The target was an aminotransferase class I/classII large domain-containing protein from a Planctomycetota bacterium.

Target sequence: MTQNPVTFAQFAAVAALKDNSGAVEKMRVEFEKRGKIMAKQLNAIDGIKCPEPTGAFYAFPDVSAHYGRTIGNTAINGSMDFAKAILEQANVALVPGEPFGCPNNVRLSFACSPEQIEKGADRIKKWLA

Starting minibinder sequence: SSAAFRREFIRKQLEAFKEALANGEPFVFLDDGPVDEANIDFMEQFLNGELTEEELEQRMLERAIESLQ

Every structure and every effect on binding described here was predicted by computer, and none was measured.

The first step gave the binder leucine in place of Ser1, asparagine in place of Phe27, valine in place of Glu57 and histidine in place of Leu68. Phe27 had rested on the target's Leu87, Asn91 and Ala93, and Leu68 on its Met27 and Phe31; the others contributed little contact. The set was computed to be unfavorable. No reliable binding arrangement emerged, possibly because two hydrophobic contacts had turned polar.

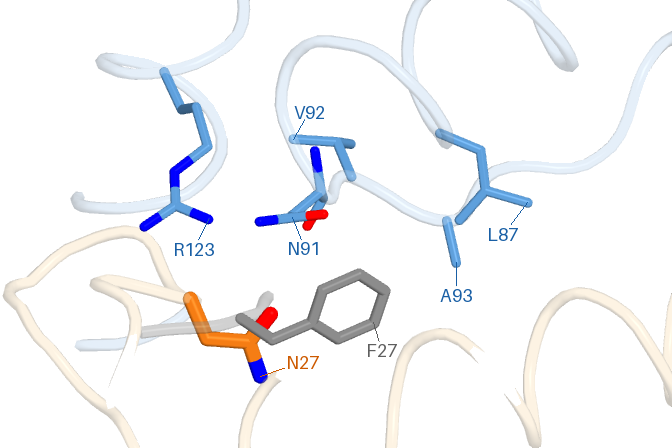
Asparagine in place of Phe27, overlaid on the parent's pose near target Leu87, Asn91 and Ala93, with the old side chain gray, the new one orange and target residues blue. The close-ups each come from a single predicted structure, whose polar contacts are dashed; the discussion ignores those that don't recur across predictions.

Next came aspartate in place of both Val28 and Leu30, and methionine in place of Leu61. The first two had formed backbone hydrogen bonds with the target, including its Ala93, and packed around its Gly120, while Leu61 met target Thr7, Phe11 and Phe57. These mutations were computed to be unfavorable, leaving the binder's position uncertain. Burying two carboxylates probably cost too much in lost hydration.

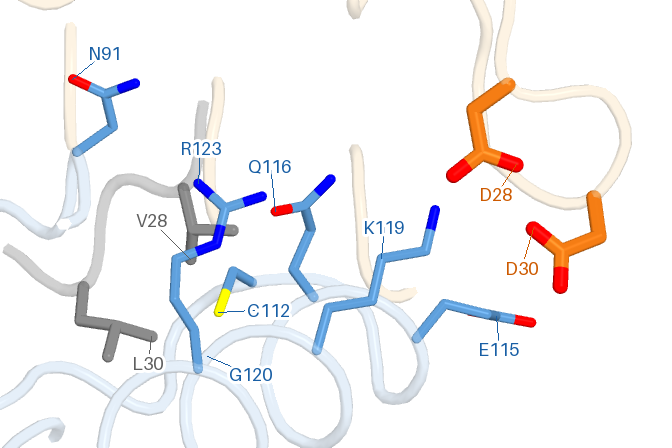
Aspartate in place of Val28 and Leu30, overlaid on the parent's pose near target Lys119, Gly120 and Arg123.

The third step put phenylalanine in place of Arg6, leucine in place of Asp31 and valine in place of Gly33. The target's Arg107 had been a like-charged neighbor of Arg6 and a salt-bridge partner of Asp31; Gly33 grazed target Ala111. The result was computed to be unfavorable, with no dependable pose. Added bulk may have crowded the binder's loop.

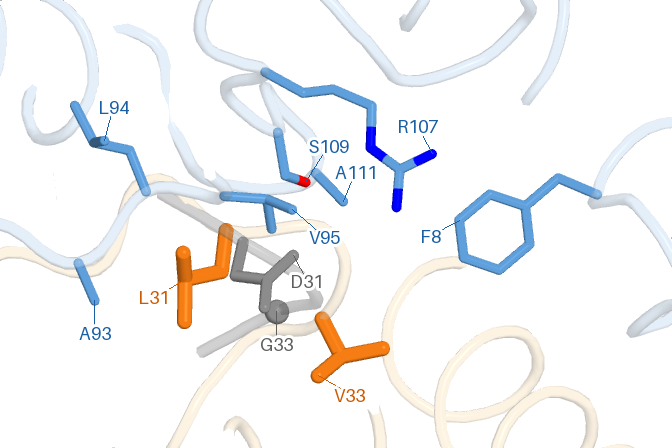
Leucine in place of Asp31 and valine in place of Gly33, near target Val95, Arg107 and Ala111.

Lysine in place of Arg6 was then combined with glutamate in place of Phe27, aspartate in place of Glu57 and glutamine in place of Glu62, which had touched target Val14. This was computed to be unfavorable, and the placement was unresolved. Three mutations were conservative, making the loss of Phe27's ring against target Leu87 the likeliest cause.

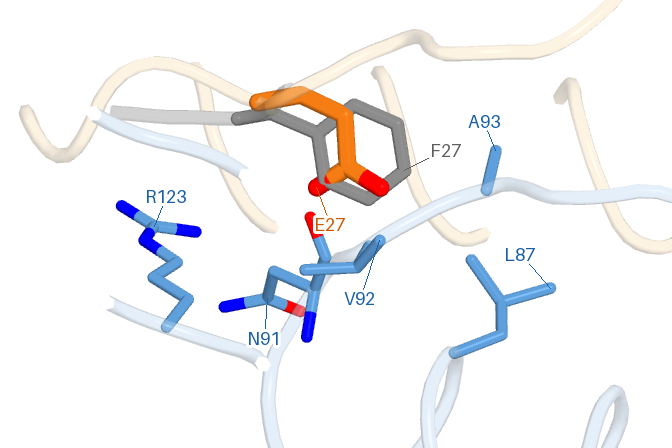
Glutamate in place of Phe27, near target Leu87, Asn91 and Ala93.

Step five introduced tyrosine in place of Ala16, glutamate in place of Val28 and leucine in place of Asp31. Ala16 had brushed target Leu87, Val28 lay against target Lys119, Gly120 and Arg123, and Asp31 against target Val95. The trio was computed to be unfavorable and gave no trustworthy complex. Despite the positive charges nearby, position 28 may need nonpolar packing more than an acid.

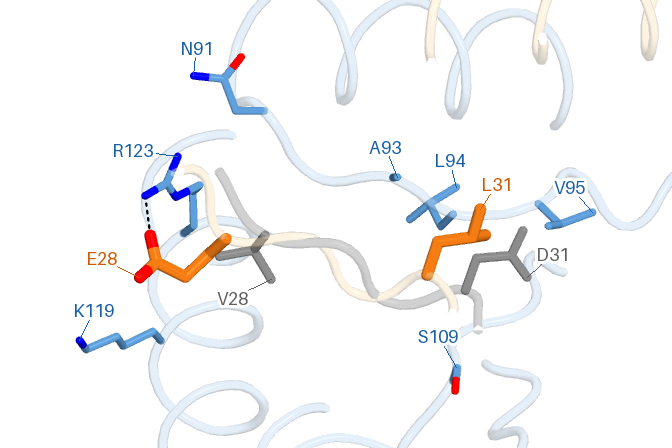
Glutamate in place of Val28 and leucine in place of Asp31, near target Val95, Lys119 and Arg123.

Another variant carried tryptophan in place of Ala16, phenylalanine in place of Ala64 and arginine in place of Leu68. The alanines had skimmed target Leu87 and Ala111, respectively, and Leu68 covered target Phe31. It was computed to be unfavorable. Without a credible pose, crowding by the rings and a misplaced charge both remained possible explanations.

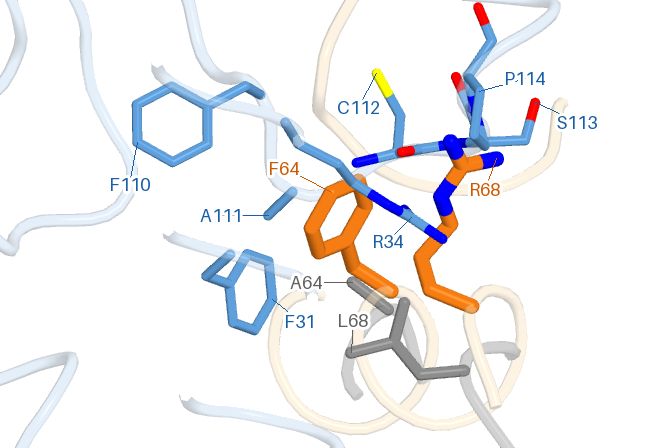
Phenylalanine in place of Ala64 and arginine in place of Leu68, overlaid on the parent's pose near target Phe31, Arg34 and Ala111.

The seventh step used tryptophan in place of Glu25, leucine in place of Phe29, proline in place of Asp32 and lysine in place of Glu62. In that order, the old residues had grazed the target's Asn91, rested on Ala93, hydrogen-bonded to Tyr58 and contacted Val14. The combination was computed to be unfavorable. The binder had no settled position, perhaps because proline distorted its loop.

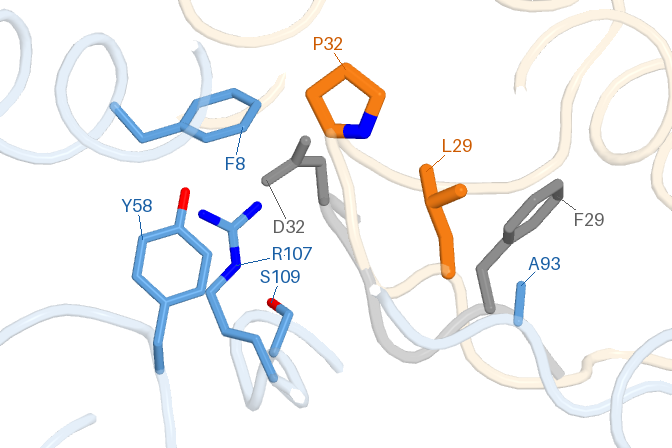
Leucine in place of Phe29 and proline in place of Asp32, near target Tyr58 and Ala93.

Alanine in place of Asp31 was tested alone, removing the side chain that met target Val95 and Arg107. It was computed to be favorable and entered the parent sequence. Ala31 packed against target Ala93 and formed a backbone hydrogen bond with it, while binder Pro26 gained packing on target Arg123 and binder Asp32 lost its bond to target Tyr58. The small side chain apparently let the backbones approach, outweighing the salt bridge.

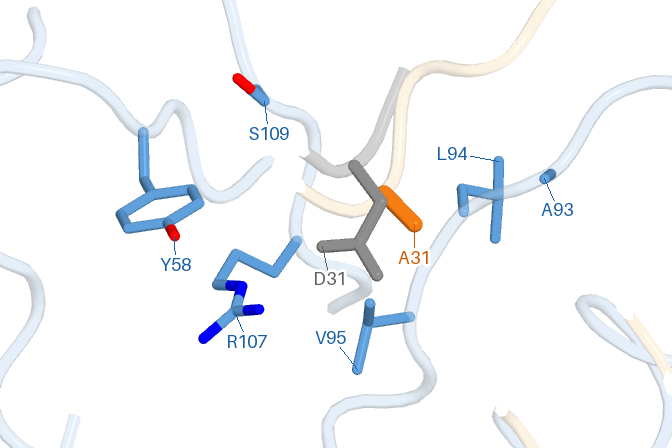
Alanine in place of Asp31, near target Ala93, Val95 and Arg107.

The new parent sequence received threonine in place of Ala16, lysine in place of Leu30, glycine in place of Leu61 and histidine in place of Gln69. Ala16 had met target Leu87, Leu30 target Leu108 and Gly120, and Leu61 target Phe57; Gln69 was peripheral. This step was computed to be strongly unfavorable, with no reliable pose. Lysine probably brought charge into a nonpolar site, and glycine could have loosened the third helix.

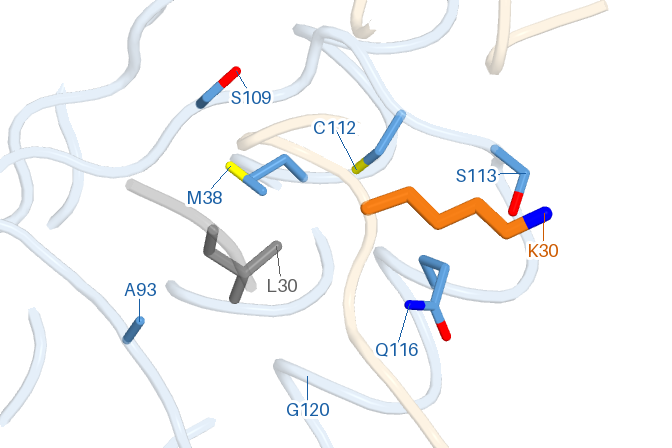
Lysine in place of Leu30, overlaid on the parent's pose near target Met38, Ser109 and Gly120.

Proline in place of Ala31 then altered the residue bonded to target Ala93. On its own, it was computed to be strongly unfavorable, and the binding arrangement became uncertain. Proline lacks an amide hydrogen and restricts the backbone, either of which could disrupt the pairing.

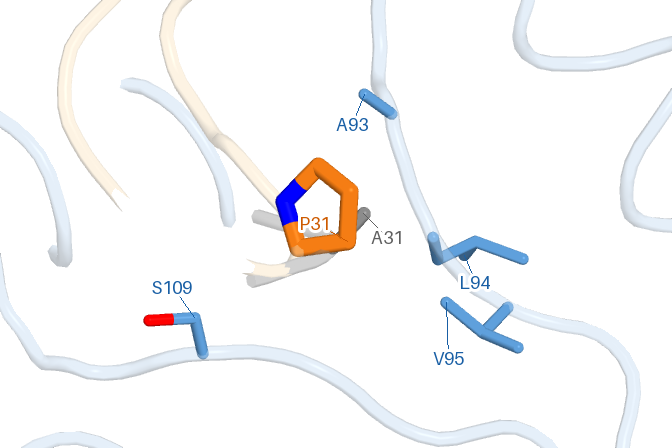
Proline in place of Ala31, near target Ala93, Leu94 and Val95.

Step eleven brought glutamate in place of Ala20, tyrosine in place of Phe27, and valine in place of both Pro34 and Ala64. Only Phe27 had packed substantially, against target Leu87, Asn91 and Ala93. Together they were computed to be strongly unfavorable, yielding no convincing complex. Tyrosine's hydroxyl may have fitted poorly, though no mutation could be singled out.

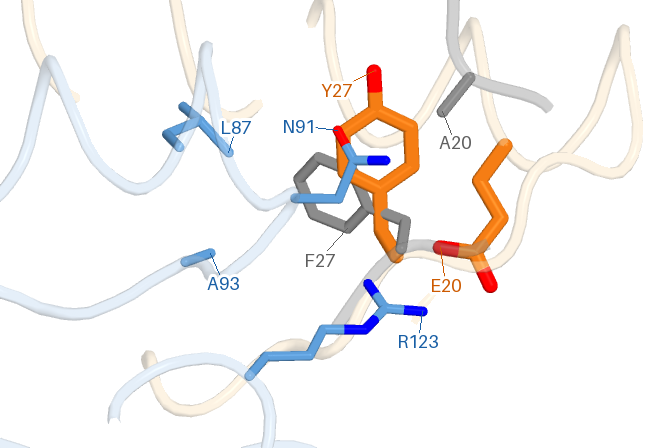
Glutamate in place of Ala20 and tyrosine in place of Phe27, near target Leu87, Asn91 and Arg123.

Tryptophan in place of Phe5 came with tyrosine in place of Ala16 and glutamine in place of Leu68. Phe5 had covered target Met80, Pro96 and Pro99, Ala16 target Leu87, and Leu68 target Met27 and Phe31. The variant was computed to be unfavorable. Trp5 exchanged target Met80 for Val95, Tyr16 stayed on Leu87, and Gln68 traded its packing for a hydrogen bond to target Arg34. Binder Phe9, Pro26 and Phe27 each lost a contact, suggesting that larger rings shifted the binder.

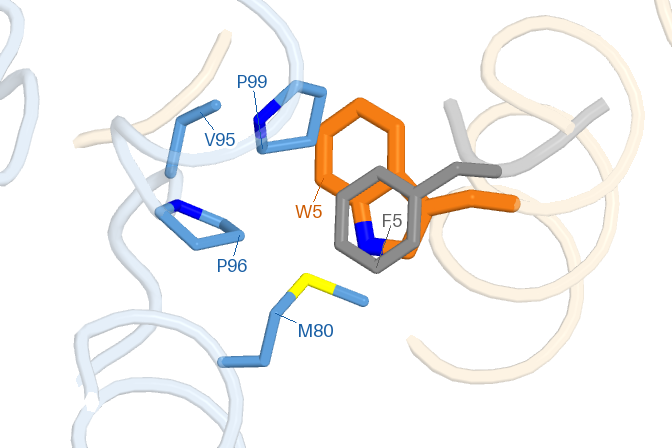
Tryptophan in place of Phe5, near target Met80, Val95, Pro96 and Pro99.

The thirteenth step set glutamine in place of Phe5, methionine in place of Phe9 and leucine in place of Lys12, all in the first helix. Both rings had touched target Pro96, Phe9 also met Ala83, and Lys12 grazed Leu87. The set was computed to be strongly favorable and joined the parent sequence. On the target, Gln5 kept Met80 and Pro99, Met9 added Met80 and Lys84, and Leu12 met Lys84. Binder Ser2 and Arg6 also reached Pro99. Slimmer side chains probably seated the helix better, and removing Lys12 may have eased repulsion.

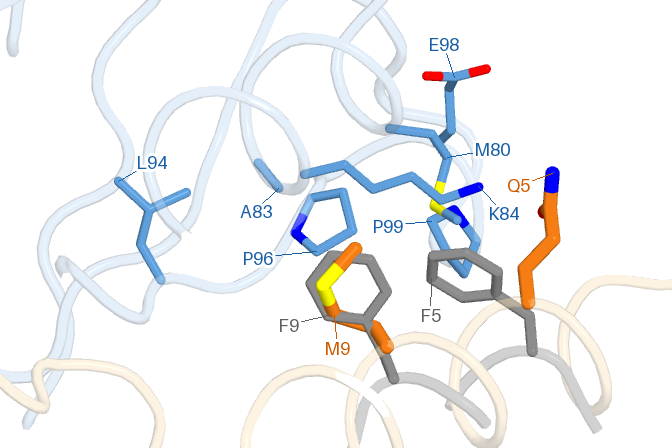
Glutamine in place of Phe5 and methionine in place of Phe9, near target Met80, Ala83, Lys84 and Pro99.

That sequence was given tryptophan in place of Met9, isoleucine in place of Ala16 and glutamate in place of Val28, changing contacts with target Ala83, Leu87 and Gly120, respectively. The effect was computed to be strongly unfavorable. The binder adopted a different pose, with Trp9 on target Pro5, Val95, Pro96 and Pro99, Ile16 making only glancing contacts, and Glu28 losing the backbone bonds to target Asn91 and Ala93. Excess bulk and the new charge may both have displaced it.

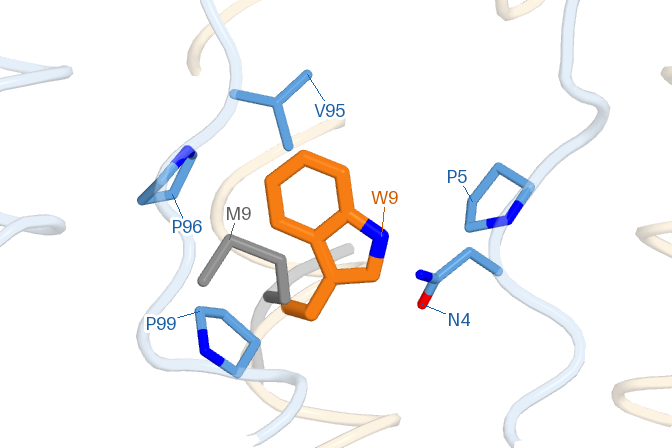
Tryptophan in place of Met9, with the parent overlaid on the new pose, near target Pro5, Val95 and Pro96.

Arginine in place of Gln58 changed a third-helix residue with no lasting target contact. It was computed to be neutral and was not kept. Arg58 found no steady partner either, which probably explained the indifference.

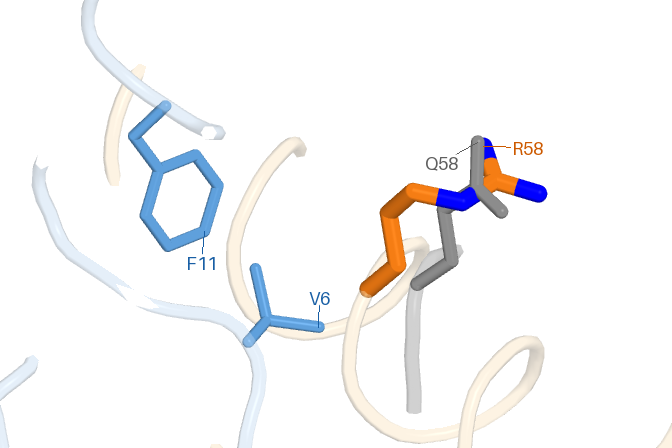
Arginine in place of Gln58, shown with target Val6 and Phe11.

Arginine in place of Gln58 reappeared with glycine in place of Asp32 and leucine in place of Phe42. Only Asp32 had engaged the target, by then through a salt bridge to Arg107. The group was computed to be favorable, and all three passed into the parent sequence. Gly32 merely brushed target Ser109, and the others stayed clear, so contacts did not explain the gain. Since Arg58 alone was neutral, loop freedom from Gly32 or internal repacking by Leu42 seemed likelier.

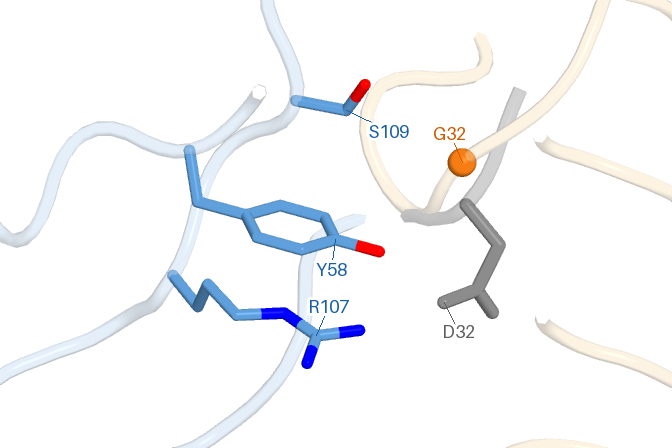
Glycine in place of Asp32, near target Tyr58, Arg107 and Ser109.

Step seventeen combined methionine in place of Phe17, glutamine in place of Phe29, proline in place of Val35 and histidine in place of Arg63. Phe29 had rested on target Ala93 and Val35 on target Gln116; the others had no steady contact. This was computed to be favorable and was retained. The new side chains hardly met the target, but binder Ala31 gained target Leu94 and Leu61 gained target Val6, while Met9 lost target Met80 and Ala64 lost target Ala111. Any benefit was probably indirect.

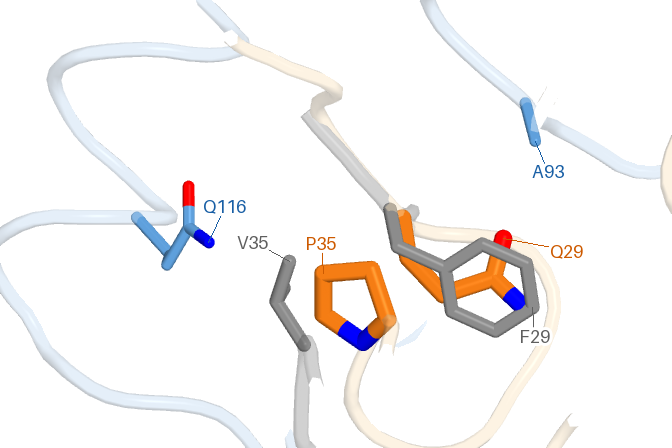
Glutamine in place of Phe29 and proline in place of Val35, shown with target Ala93 and Gln116.

That variant was the best overall, with a confidently modelled interface and far better predicted binding than the start.

Final sequence: SSAAQRREMIRLQLEAMKEALANGEPFVQLAGGPPDEANIDLMEQFLNGELTEEELERRMLEHAIESLQ

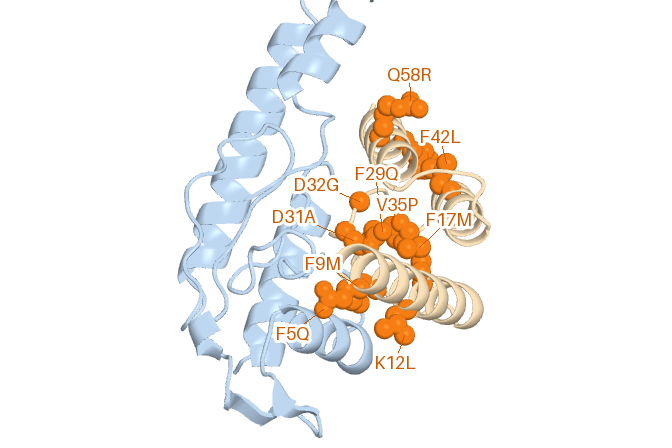
The final complex, with the target pale blue, the binder pale orange and the side chains that differ from the start as orange spheres.

Against this target, the predictions favored a binder loop whose Val28, Leu30 and Ala31 paired backbone to backbone with target Ala93, supported by bonds to target Asn91 and Ser109. They favored Phe27 against target Leu87, nonpolar side chains at 28 and 30, and a small residue with a free amide at 31. The first helix did best with flexible Gln5 and Met9, nonpolar Leu12 and small Ala16 along target Met80, Ala83, Lys84, Leu87 and Pro99. In the third helix, hydrophobic Leu61, Ile65 and Leu68 covered target Phe11, Met27, Phe31 and Phe57.

The predictions argued against proline at 31 and, less certainly because the mutations came in groups, against charge at 27, 28 or 30, bulky rings at 5, 9 or 16, and polar residues at 68. Salt bridges from 31 or 32 to target Arg107 were dispensable, although binder Glu57 supplied one in the final model.